The target is a DUF1493 family protein from Pseudomonas.

Target sequence: MSRFLSSAELHGVLGDLVKDPEMDLNGICVRLQLDLRDLLNQLALAMARFFSEGAWDFHDCDYVMNILFSDIVDLSMHADMPEPAFSIYLAFDAGEYWHRGDTKDECPWEKWTRPDIERILREVGSSAAATAIHQA

Starting minibinder sequence: MTEEQRAFLRTRRIKTALLVLIMLANLARKARTSPDMTPEDIAREYQEILDFEQDKLRRIDDYGERWQ

A model of the two together, with the target as the first chain:
């Protein structure tokens, strides 16, 4: 169960996070009435969607995911790995460099990040649709 | 290969090791605390972590060879 952030709330948090990468997310969780797992997952899903839609470029999305990484790790020490946040992080991480078989003409994030992000978004969309039907 | 490229590859190997340790630590916690988790579930997740590690290290090695 989760509370979904409005577009205004989401962009506000992203703006604050970019301005202060060291900020403590727990205060945000209290203010928005969200647990940390849900916040991390919603921020990561926003990066996946913004990248997929072309609203943000790879570097901006990857920067946010790198900021979130320490919080994802910290949570994973005391609870289940936050998903899809961790998988989204791995997708962006894979796009930071060229892999086996790549040529310098190829864009790493188009080749490696985008397919994983699209798969993750499809999986989340299918689960959300199934949940909505069940709750009807 | 330049010294900058060598340092980059070393950093990627270290990051891969850290990610594997994080995933293993989380699996160990889950195995200890989740009554629904069977030995088959644990073995499957462990193998997925090993497969991730091998894939990442193989890609790092290939990258170093191609950019000399």
């Amino acid at each position: 169960m989760s509370r979904f952030l409005s577009s205004a709330e989401l962009h506000g948090v992203l703006g604050d996070l970019v301005k202060d990468p060291e900020m403590d997310l727990n205060g945000i969780c209290v203010r928005l009435q969200l647990d940390l797992r849900d916040l991390l997952n919603q921020l990561a899903l926003a990066m996946a969607r913004f990248f997929s839609e072309g609203a943000w470029d790879f570097h901006d999305c990857d920067y946010v995911m790198n900021i979130l990484f320490s919080d994802i790790v910290d949570l994973s020490m005391h609870a289940d790995m936050p998903e899809p946040a961790f998988s989204i992080y791995l997708a962006f991480d894979a796009g930071e460099y060229w892999h086996r078989g790549d040529t310098k003409d190829e864009c790493p994030w188009e080749k490696w990040t985008r397919p994983d992000i699209e798969r993750i978004l499809r999986e989340v969309g299918s689960s959300a649709a199934a949940t909505a039907i069940h709750q009807a | 290969m330049t010294e900058e490229q060598r340092a980059f590859l070393r950093t990627r190997r270290i990051k891969t090791a850290l990610l594997v340790l994080i995933m293993l630590a989380n699996l160990a916690r889950k195995a200890r605390t989740s009554p629904d988790m069977t030995p088959e579930d644990i073995a499957r997740e462990y193998q997925e972590i090993l497969d991730f590690e091998q894939d990442k290290l193989r890609r790092i090695d290939d990258y170093g060879e191609r950019w000399q």

All the structures and outcomes we discuss come from comparing computer predictions of the interface, and none is measured.

## Mutant 1: Arg59Ile/Asp62Gly

We begin on the binder's second helix with Arg59Ile/Asp62Gly. Arg59 hydrogen-bonds to target His99 and touches target Trp112, while Asp62 forms a salt bridge with target Arg100.

This mutant should come out level with the starting design, which remains our baseline. Ile59 rests against target Tyr97 and His99. Gly62 hardly reaches target Arg100, but binder Glu65 picks up the salt bridge, which may offset the loss.

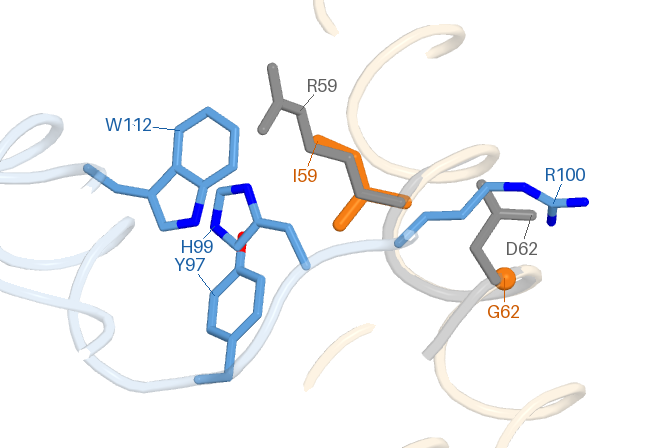
Arg59Ile/Asp62Gly, with old side chains in gray, new ones in orange, and target Tyr97, His99, Arg100 and Trp112 in blue. In every panel, a dashed line is a polar contact in that particular model; only those that persist from model to model count as bonds in the text.

## Mutant 2: Arg58Leu

Arg58Leu replaces a second-helix arginine that sits close to another positive charge, target Arg100.

With this mutation, the complex is predicted to form more readily, so it becomes the baseline. Leu58 only grazes target Arg100, while binder Asp62 gains a hydrogen bond to the backbone of target Gly101 and binder Tyr63 meets target Tyr97. The likely benefit is relief from charge repulsion.

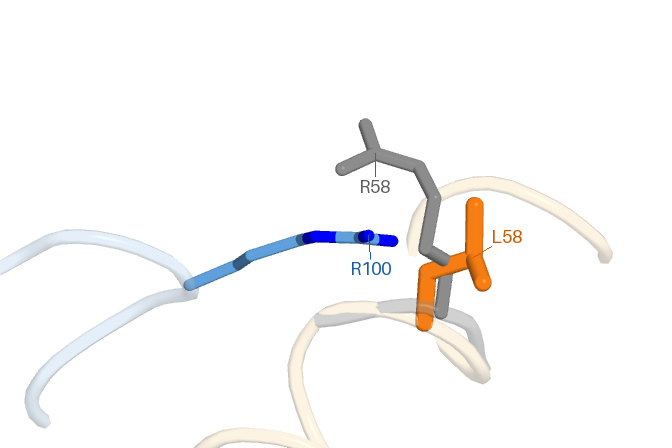
Arg58Leu beside target Arg100.

## Mutant 3: Ile22Leu

On the first helix, Ile22Leu reshapes a side chain that lies against target Val73.

Predicted binding deteriorates versus the baseline, and we keep isoleucine. Leu22 reaches target Met81 and Phe86 as well as Val73, but binder Asp62 and Tyr63 lose contacts with the target's loop. Leucine's different branching may shift how the binder sits, so touching more residues need not mean a better fit.

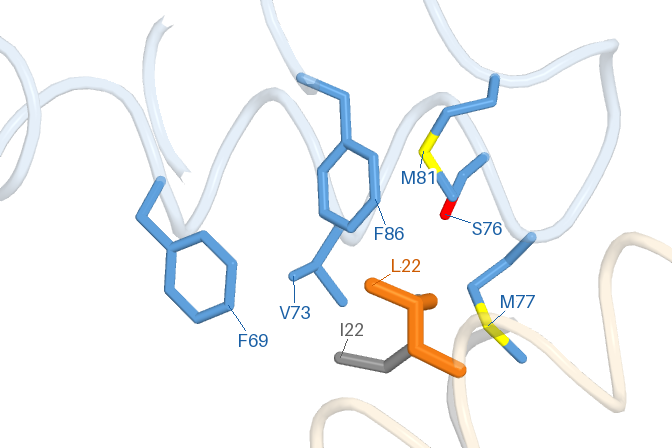
Ile22Leu among target Val73, Met81, Phe86 and their neighbors.

## Mutant 4: Ile22Asn

Ile22Asn puts a polar amide in the same spot, next to target Val73.

Set against the baseline, its computed binding is far inferior, and we leave it behind. No reliable arrangement of the complex emerges, so we have no new contacts to inspect. Plausibly, burying an amide in these largely nonpolar surroundings costs hydrogen bonds to water without replacing them.

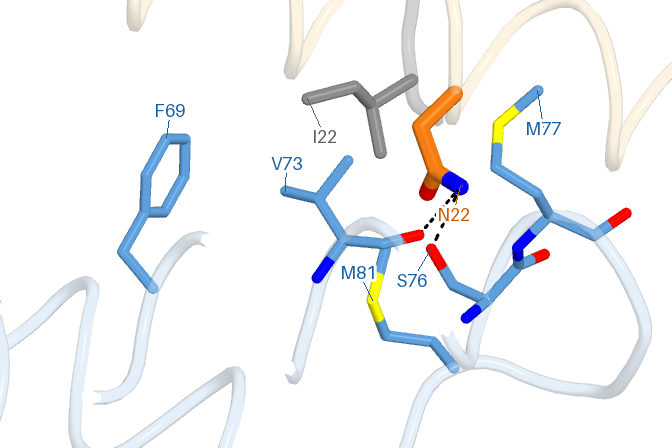
Ile22Asn with target Phe69, Val73, Ser76, Met77 and Met81.

## Mutant 5: Arg59Asp

Arg59Asp reverses the charge of the second-helix residue that touches and hydrogen-bonds to target His99.

Modelled association is strongly favored over the baseline, and we carry this mutation forward. Asp59 keeps the bond to target His99, touches target Tyr97, and engages target Arg100 through both a salt bridge and a hydrogen bond to its backbone. Binder Asp55 also pairs with that arginine, and binder Lys15 with target Glu96, although binder Tyr63 loses its contacts. An acidic patch apparently suits this positively charged stretch of loop.

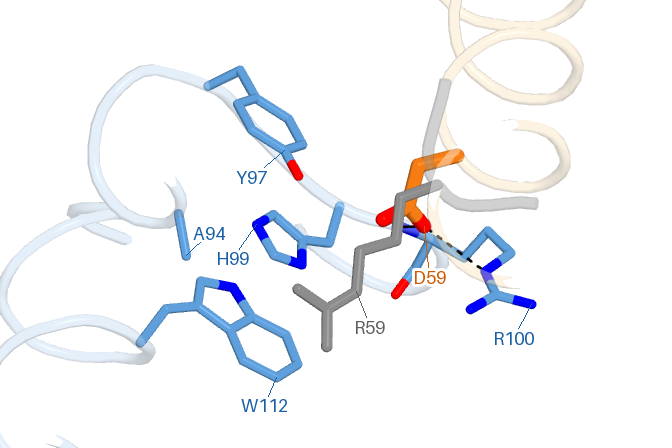
Arg59Asp near target Tyr97, His99, Arg100 and Trp112.

## Mutant 6: Leu19Phe/Asp59Tyr

Leu19Phe/Asp59Tyr adds an aromatic ring to each helix. Leu19 nestles against target Phe69, Phe86 and Leu90, and Asp59 holds the loop around target Arg100.

The pair yields a binder expected to grip the target far less firmly, so the baseline stands. Phe19 trades target Phe86 for Tyr89 and Asp93. Tyr59 touches only target His99, and the salt bridges from binder positions 55 and 59 disappear. Lost charge pairing and added bulk could both contribute, but we cannot separate them.

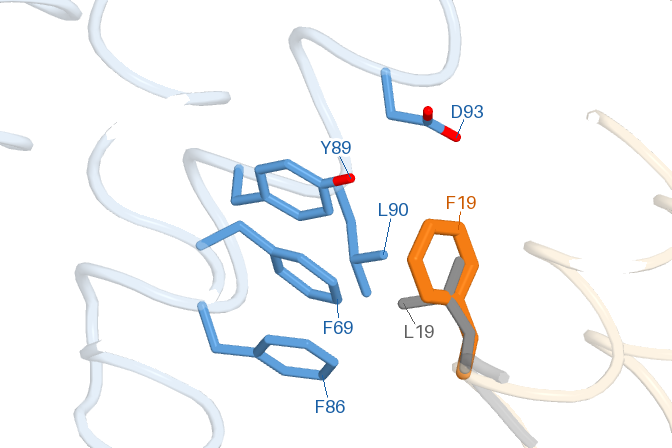
Leu19Phe among target Phe69, Phe86, Tyr89, Leu90 and Asp93.

## Mutant 7: Leu21Ala

Leu21Ala trims a first-helix residue that makes no lasting contact with the target.

By prediction, it should finish about even with the baseline, which we retain. Ala21 makes no lasting contact either, so this side chain probably matters little to the interface.

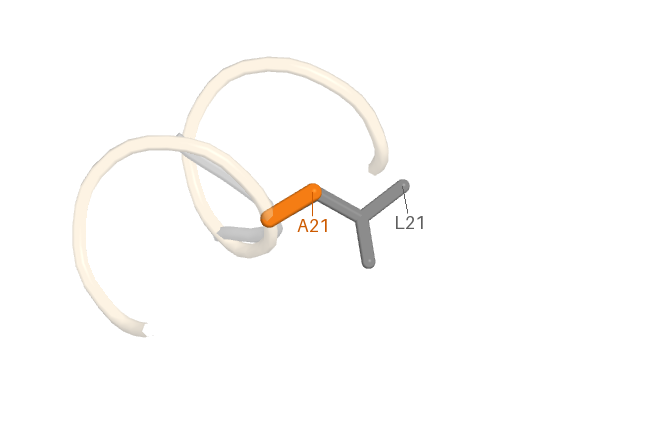
Leu21Ala, with no target residue close enough to draw.

## Mutant 8: Asp55Met

Asp55Met exchanges a second-helix acid, salt-bridged to target Arg100, for a nonpolar side chain.

After this change, the complex is expected to form less readily, and aspartate stays. Met55 finds no stable partner, and binder Leu58 and Asp59 lose contacts with target Arg100, including the Asp59 salt bridge. This suggests that Asp55 helps hold the arginine where its neighbors can reach it.

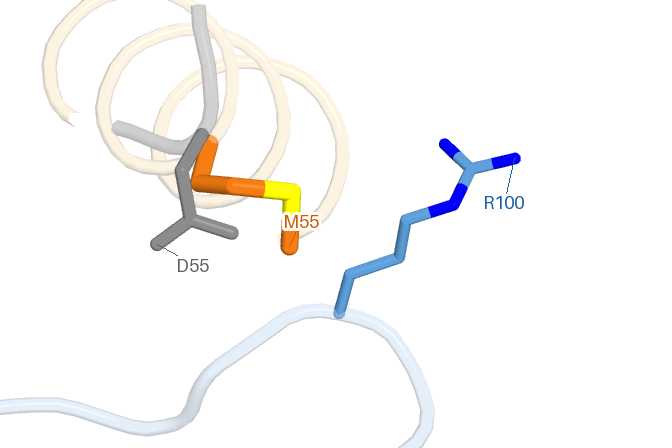
Asp55Met beside target Arg100.

## Mutant 9: Met23Glu/Phe52Val

Met23Glu/Phe52Val alters two nonpolar contacts: first-helix Met23 lies on target Phe86, and second-helix Phe52 on target Leu90.

Computed binding deteriorates sharply versus the baseline, and we adopt neither mutation. The binder cannot be placed with confidence. A charge facing a hydrophobic patch and a shortened side chain nearby are both plausible causes, though neither is tested alone.

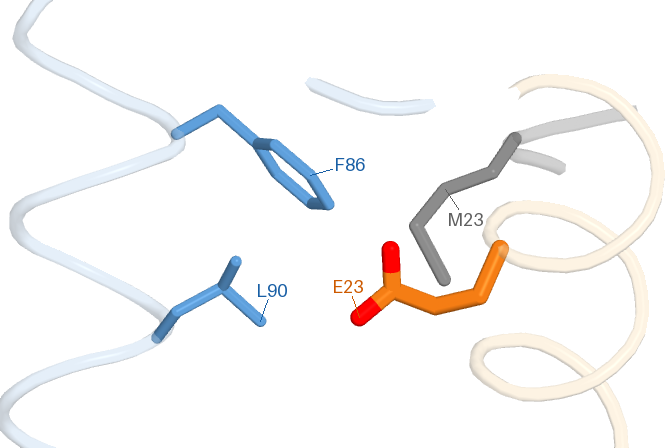
Met23Glu with target Phe86 and Leu90.

## Mutant 10: Ile22Ala/Tyr63Leu

Now consider Ile22Ala/Tyr63Leu. Ile22 leans on target Val73, while Tyr63, on the second helix, has no persistent target contact in the current baseline.

Compared with that baseline, predicted binding is far superior, and this mutant takes its place. Ala22 only brushes the target, and Leu63 settles against target Tyr97. Binder Lys15 gains contacts with target Asn66 and Phe69, and binder Leu19 with target Tyr89, while binder Asn26 and Arg29 give up some polar contacts.

A small nonpolar residue at position 22 may let the first helix seat better, and leucine may fit the target's tyrosine better. The credit belongs to the pair, since neither mutation is isolated.

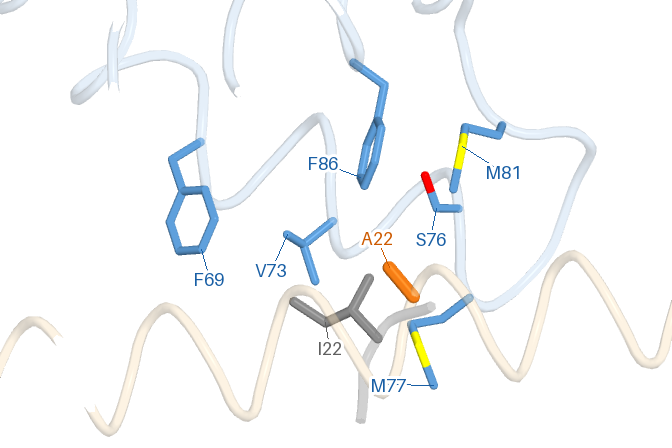
Ile22Ala among target Val73, Ser76, Met77, Met81 and Phe86.

## Mutant 11: Arg66Gln

Near the end of the second helix, Arg66Gln replaces a residue that hydrogen-bonds to the backbone of target His99.

Its modelled association is on par with the baseline, so we keep arginine. Gln66 has no regular contact with the target, which suggests the lost bond contributes little.

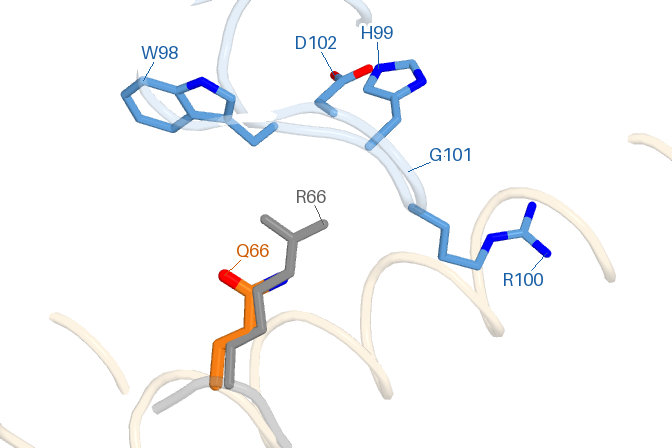
Arg66Gln alongside the target loop from Trp98 to Asp102.

## Mutant 12: Arg13Glu/Lys56Asn

Arg13Glu/Lys56Asn removes two positive charges. First-helix Arg13 has no consistent target partner, and second-helix Lys56 hydrogen-bonds to target Tyr97.

The resulting binder is predicted to hold the target much less firmly, and we set it aside. Glu13 stays out of contact and Asn56 keeps the hydrogen bond. Elsewhere, despite some added packing, binder Asp55 releases target Arg100 and binder Asn26 loses its bond to target Met81. The contacts at the mutated sites do not explain so large a drop.

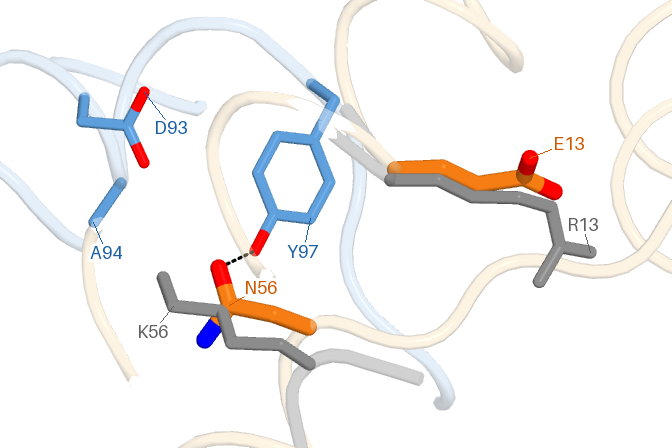
Arg13Glu/Lys56Asn with target Asp93, Ala94 and Tyr97.

## Mutant 13: Asn26Asp

Asn26Asp adds a charge to a first-helix residue that touches target Met81 and hydrogen-bonds to its backbone.

We expect this mutant to come out level with the baseline, which is unchanged. Asp26 preserves both interactions, so the similar shape may matter more here than the charge.

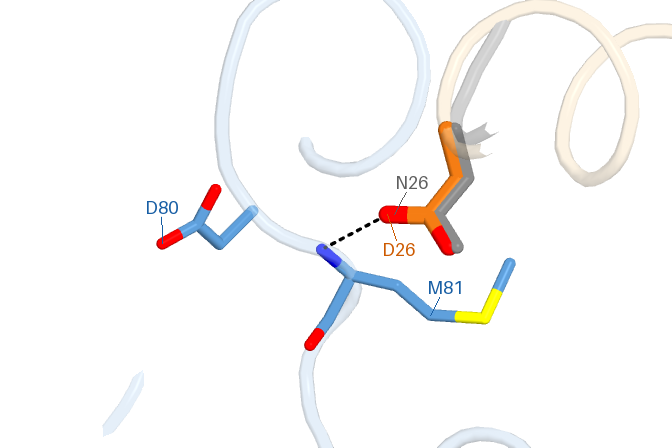
Asn26Asp beside target Asp80 and Met81.

## Mutant 14: Leu58Glu/Asp59Asn

Leu58Glu/Asp59Asn moves a negative charge one place along the second helix. Beforehand, Leu58 rests on target Arg100 and Asp59 forms a salt bridge with it.

The complex is predicted to form about as readily, and the baseline stays. Glu58 now pairs with target Arg100 and Asn59 keeps the hydrogen bond to its backbone, though binder Asp55 lets go. It seems the acidic partner can come from more than one position.

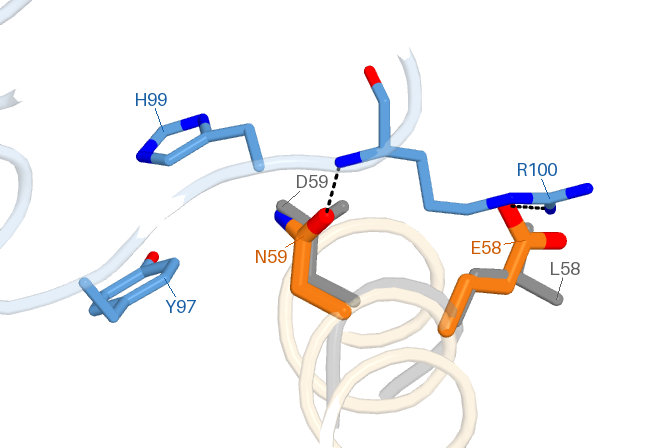
Leu58Glu/Asp59Asn near target Tyr97, His99 and Arg100.

## Mutant 15: Lys15Asn

Lys15Asn shortens a first-helix residue that hydrogen-bonds to target Asn66 and Tyr89, touches target Phe69, and forms salt bridges with target Asp93 and Glu96.

Predicted binding holds steady versus the baseline, and we retain lysine. Of those contacts, Asn15 keeps only target Phe69, so the contacts alone do not explain the tie. Perhaps lysine's interactions only just repay the cost of taking its charge out of water.

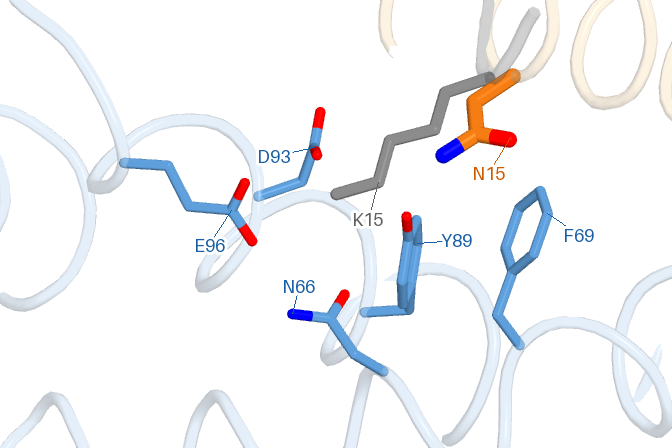
Lys15Asn among target Asn66, Phe69, Tyr89, Asp93 and Glu96.

## Mutant 16: Asp55Glu

Asp55Glu lengthens an acid that engages target Arg100 through a salt bridge and a backbone hydrogen bond.

Beside the baseline, its computed binding is essentially indistinguishable, so aspartate remains. Glu55 loses the hydrogen bond but keeps the salt bridge. Taken with the methionine mutant, this points to charge as the useful feature.

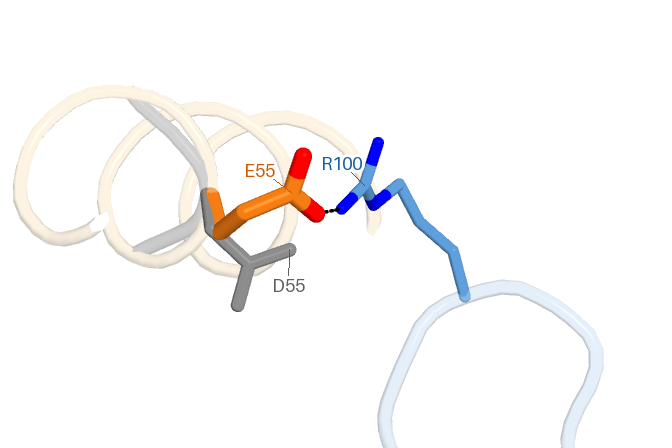
Asp55Glu beside target Arg100.

## Mutant 17: Leu18His

Leu18His places a polar ring on the first helix, where leucine touches target Phe69.

Association is predicted to match the baseline, and we stay with leucine. His18 keeps that contact and adds target Val73, so its ring probably offers a comparable packing surface.

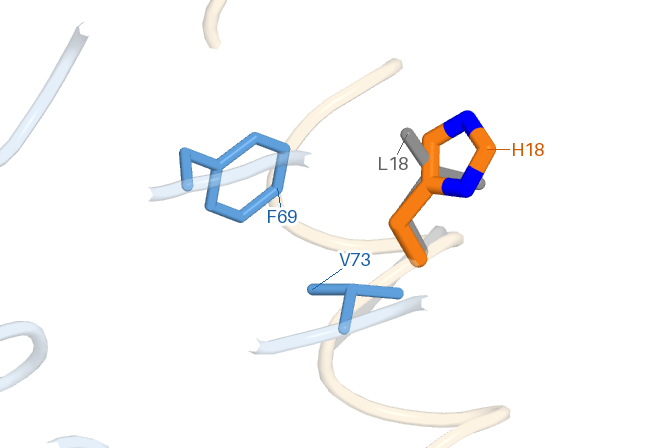
Leu18His next to target Phe69 and Val73.

## Mutant 18: Lys15Glu

Lys15Glu reverses the charge of the lysine that pairs with target Asp93 and Glu96.

This gives a binder expected to grip less firmly than the baseline, and we do not keep it. Glu15 still touches target Phe69 but now sits near both acids, and binder Asn26 loses its bond to target Met81. Because neutral asparagine is tolerated here, repulsion is a likelier cause than the missing salt bridges.

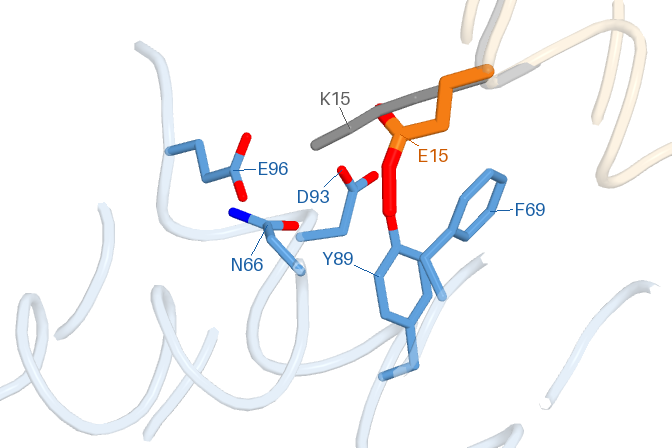
Lys15Glu among target Asn66, Phe69, Tyr89, Asp93 and Glu96.

## The overall picture

The best design is mutant 10, which carries Ile22Ala/Arg58Leu/Arg59Asp/Tyr63Leu relative to the start. Its predicted binding is far better than the starting design's, and its interface is modelled with confidence.

Final sequence: MTEEQRAFLRTRRIKTALLVLAMLANLARKARTSPDMTPEDIAREYQEILDFEQDKLLDIDDLGERWQ

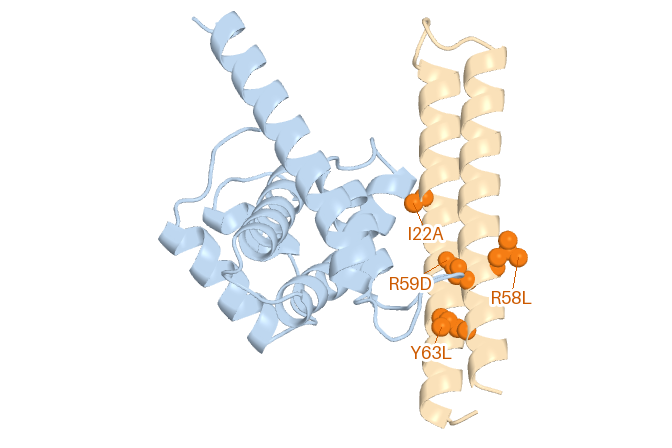
The final complex, with the target in pale blue, the binder in pale orange, and side chains that differ from the start as orange spheres.

So what does this target want? Against its helices, the predictions favor a nonpolar surface: binder Leu19, Met23 and Phe52 together cover target Phe69, Phe86, Tyr89 and Leu90. They also favor a small alanine at binder position 22, tested together with Leu63 against target Tyr97. Binder Phe8, Arg12 and Lys56 meet that same tyrosine.

The predictions also favor complementary charge. Target Arg100 is best met by acids, at binder positions 55 and 59 or possibly 58, with no arginine at 58 or 59. Target Asp93 and Glu96 face binder Arg12 and Lys15, although neutral asparagine serves about as well at position 15. Binder positions 18, 21, 26 and 66 tolerate the substitutions tried.

The changes to avoid, by these predictions, are an acid at binder position 15, leucine or asparagine at 22, and a nonpolar replacement for the acid at 55. Leu19Phe/Asp59Tyr, Met23Glu/Phe52Val and Arg13Glu/Lys56Asn are all strongly disfavored as pairs, though we cannot say how much each mutation contributes.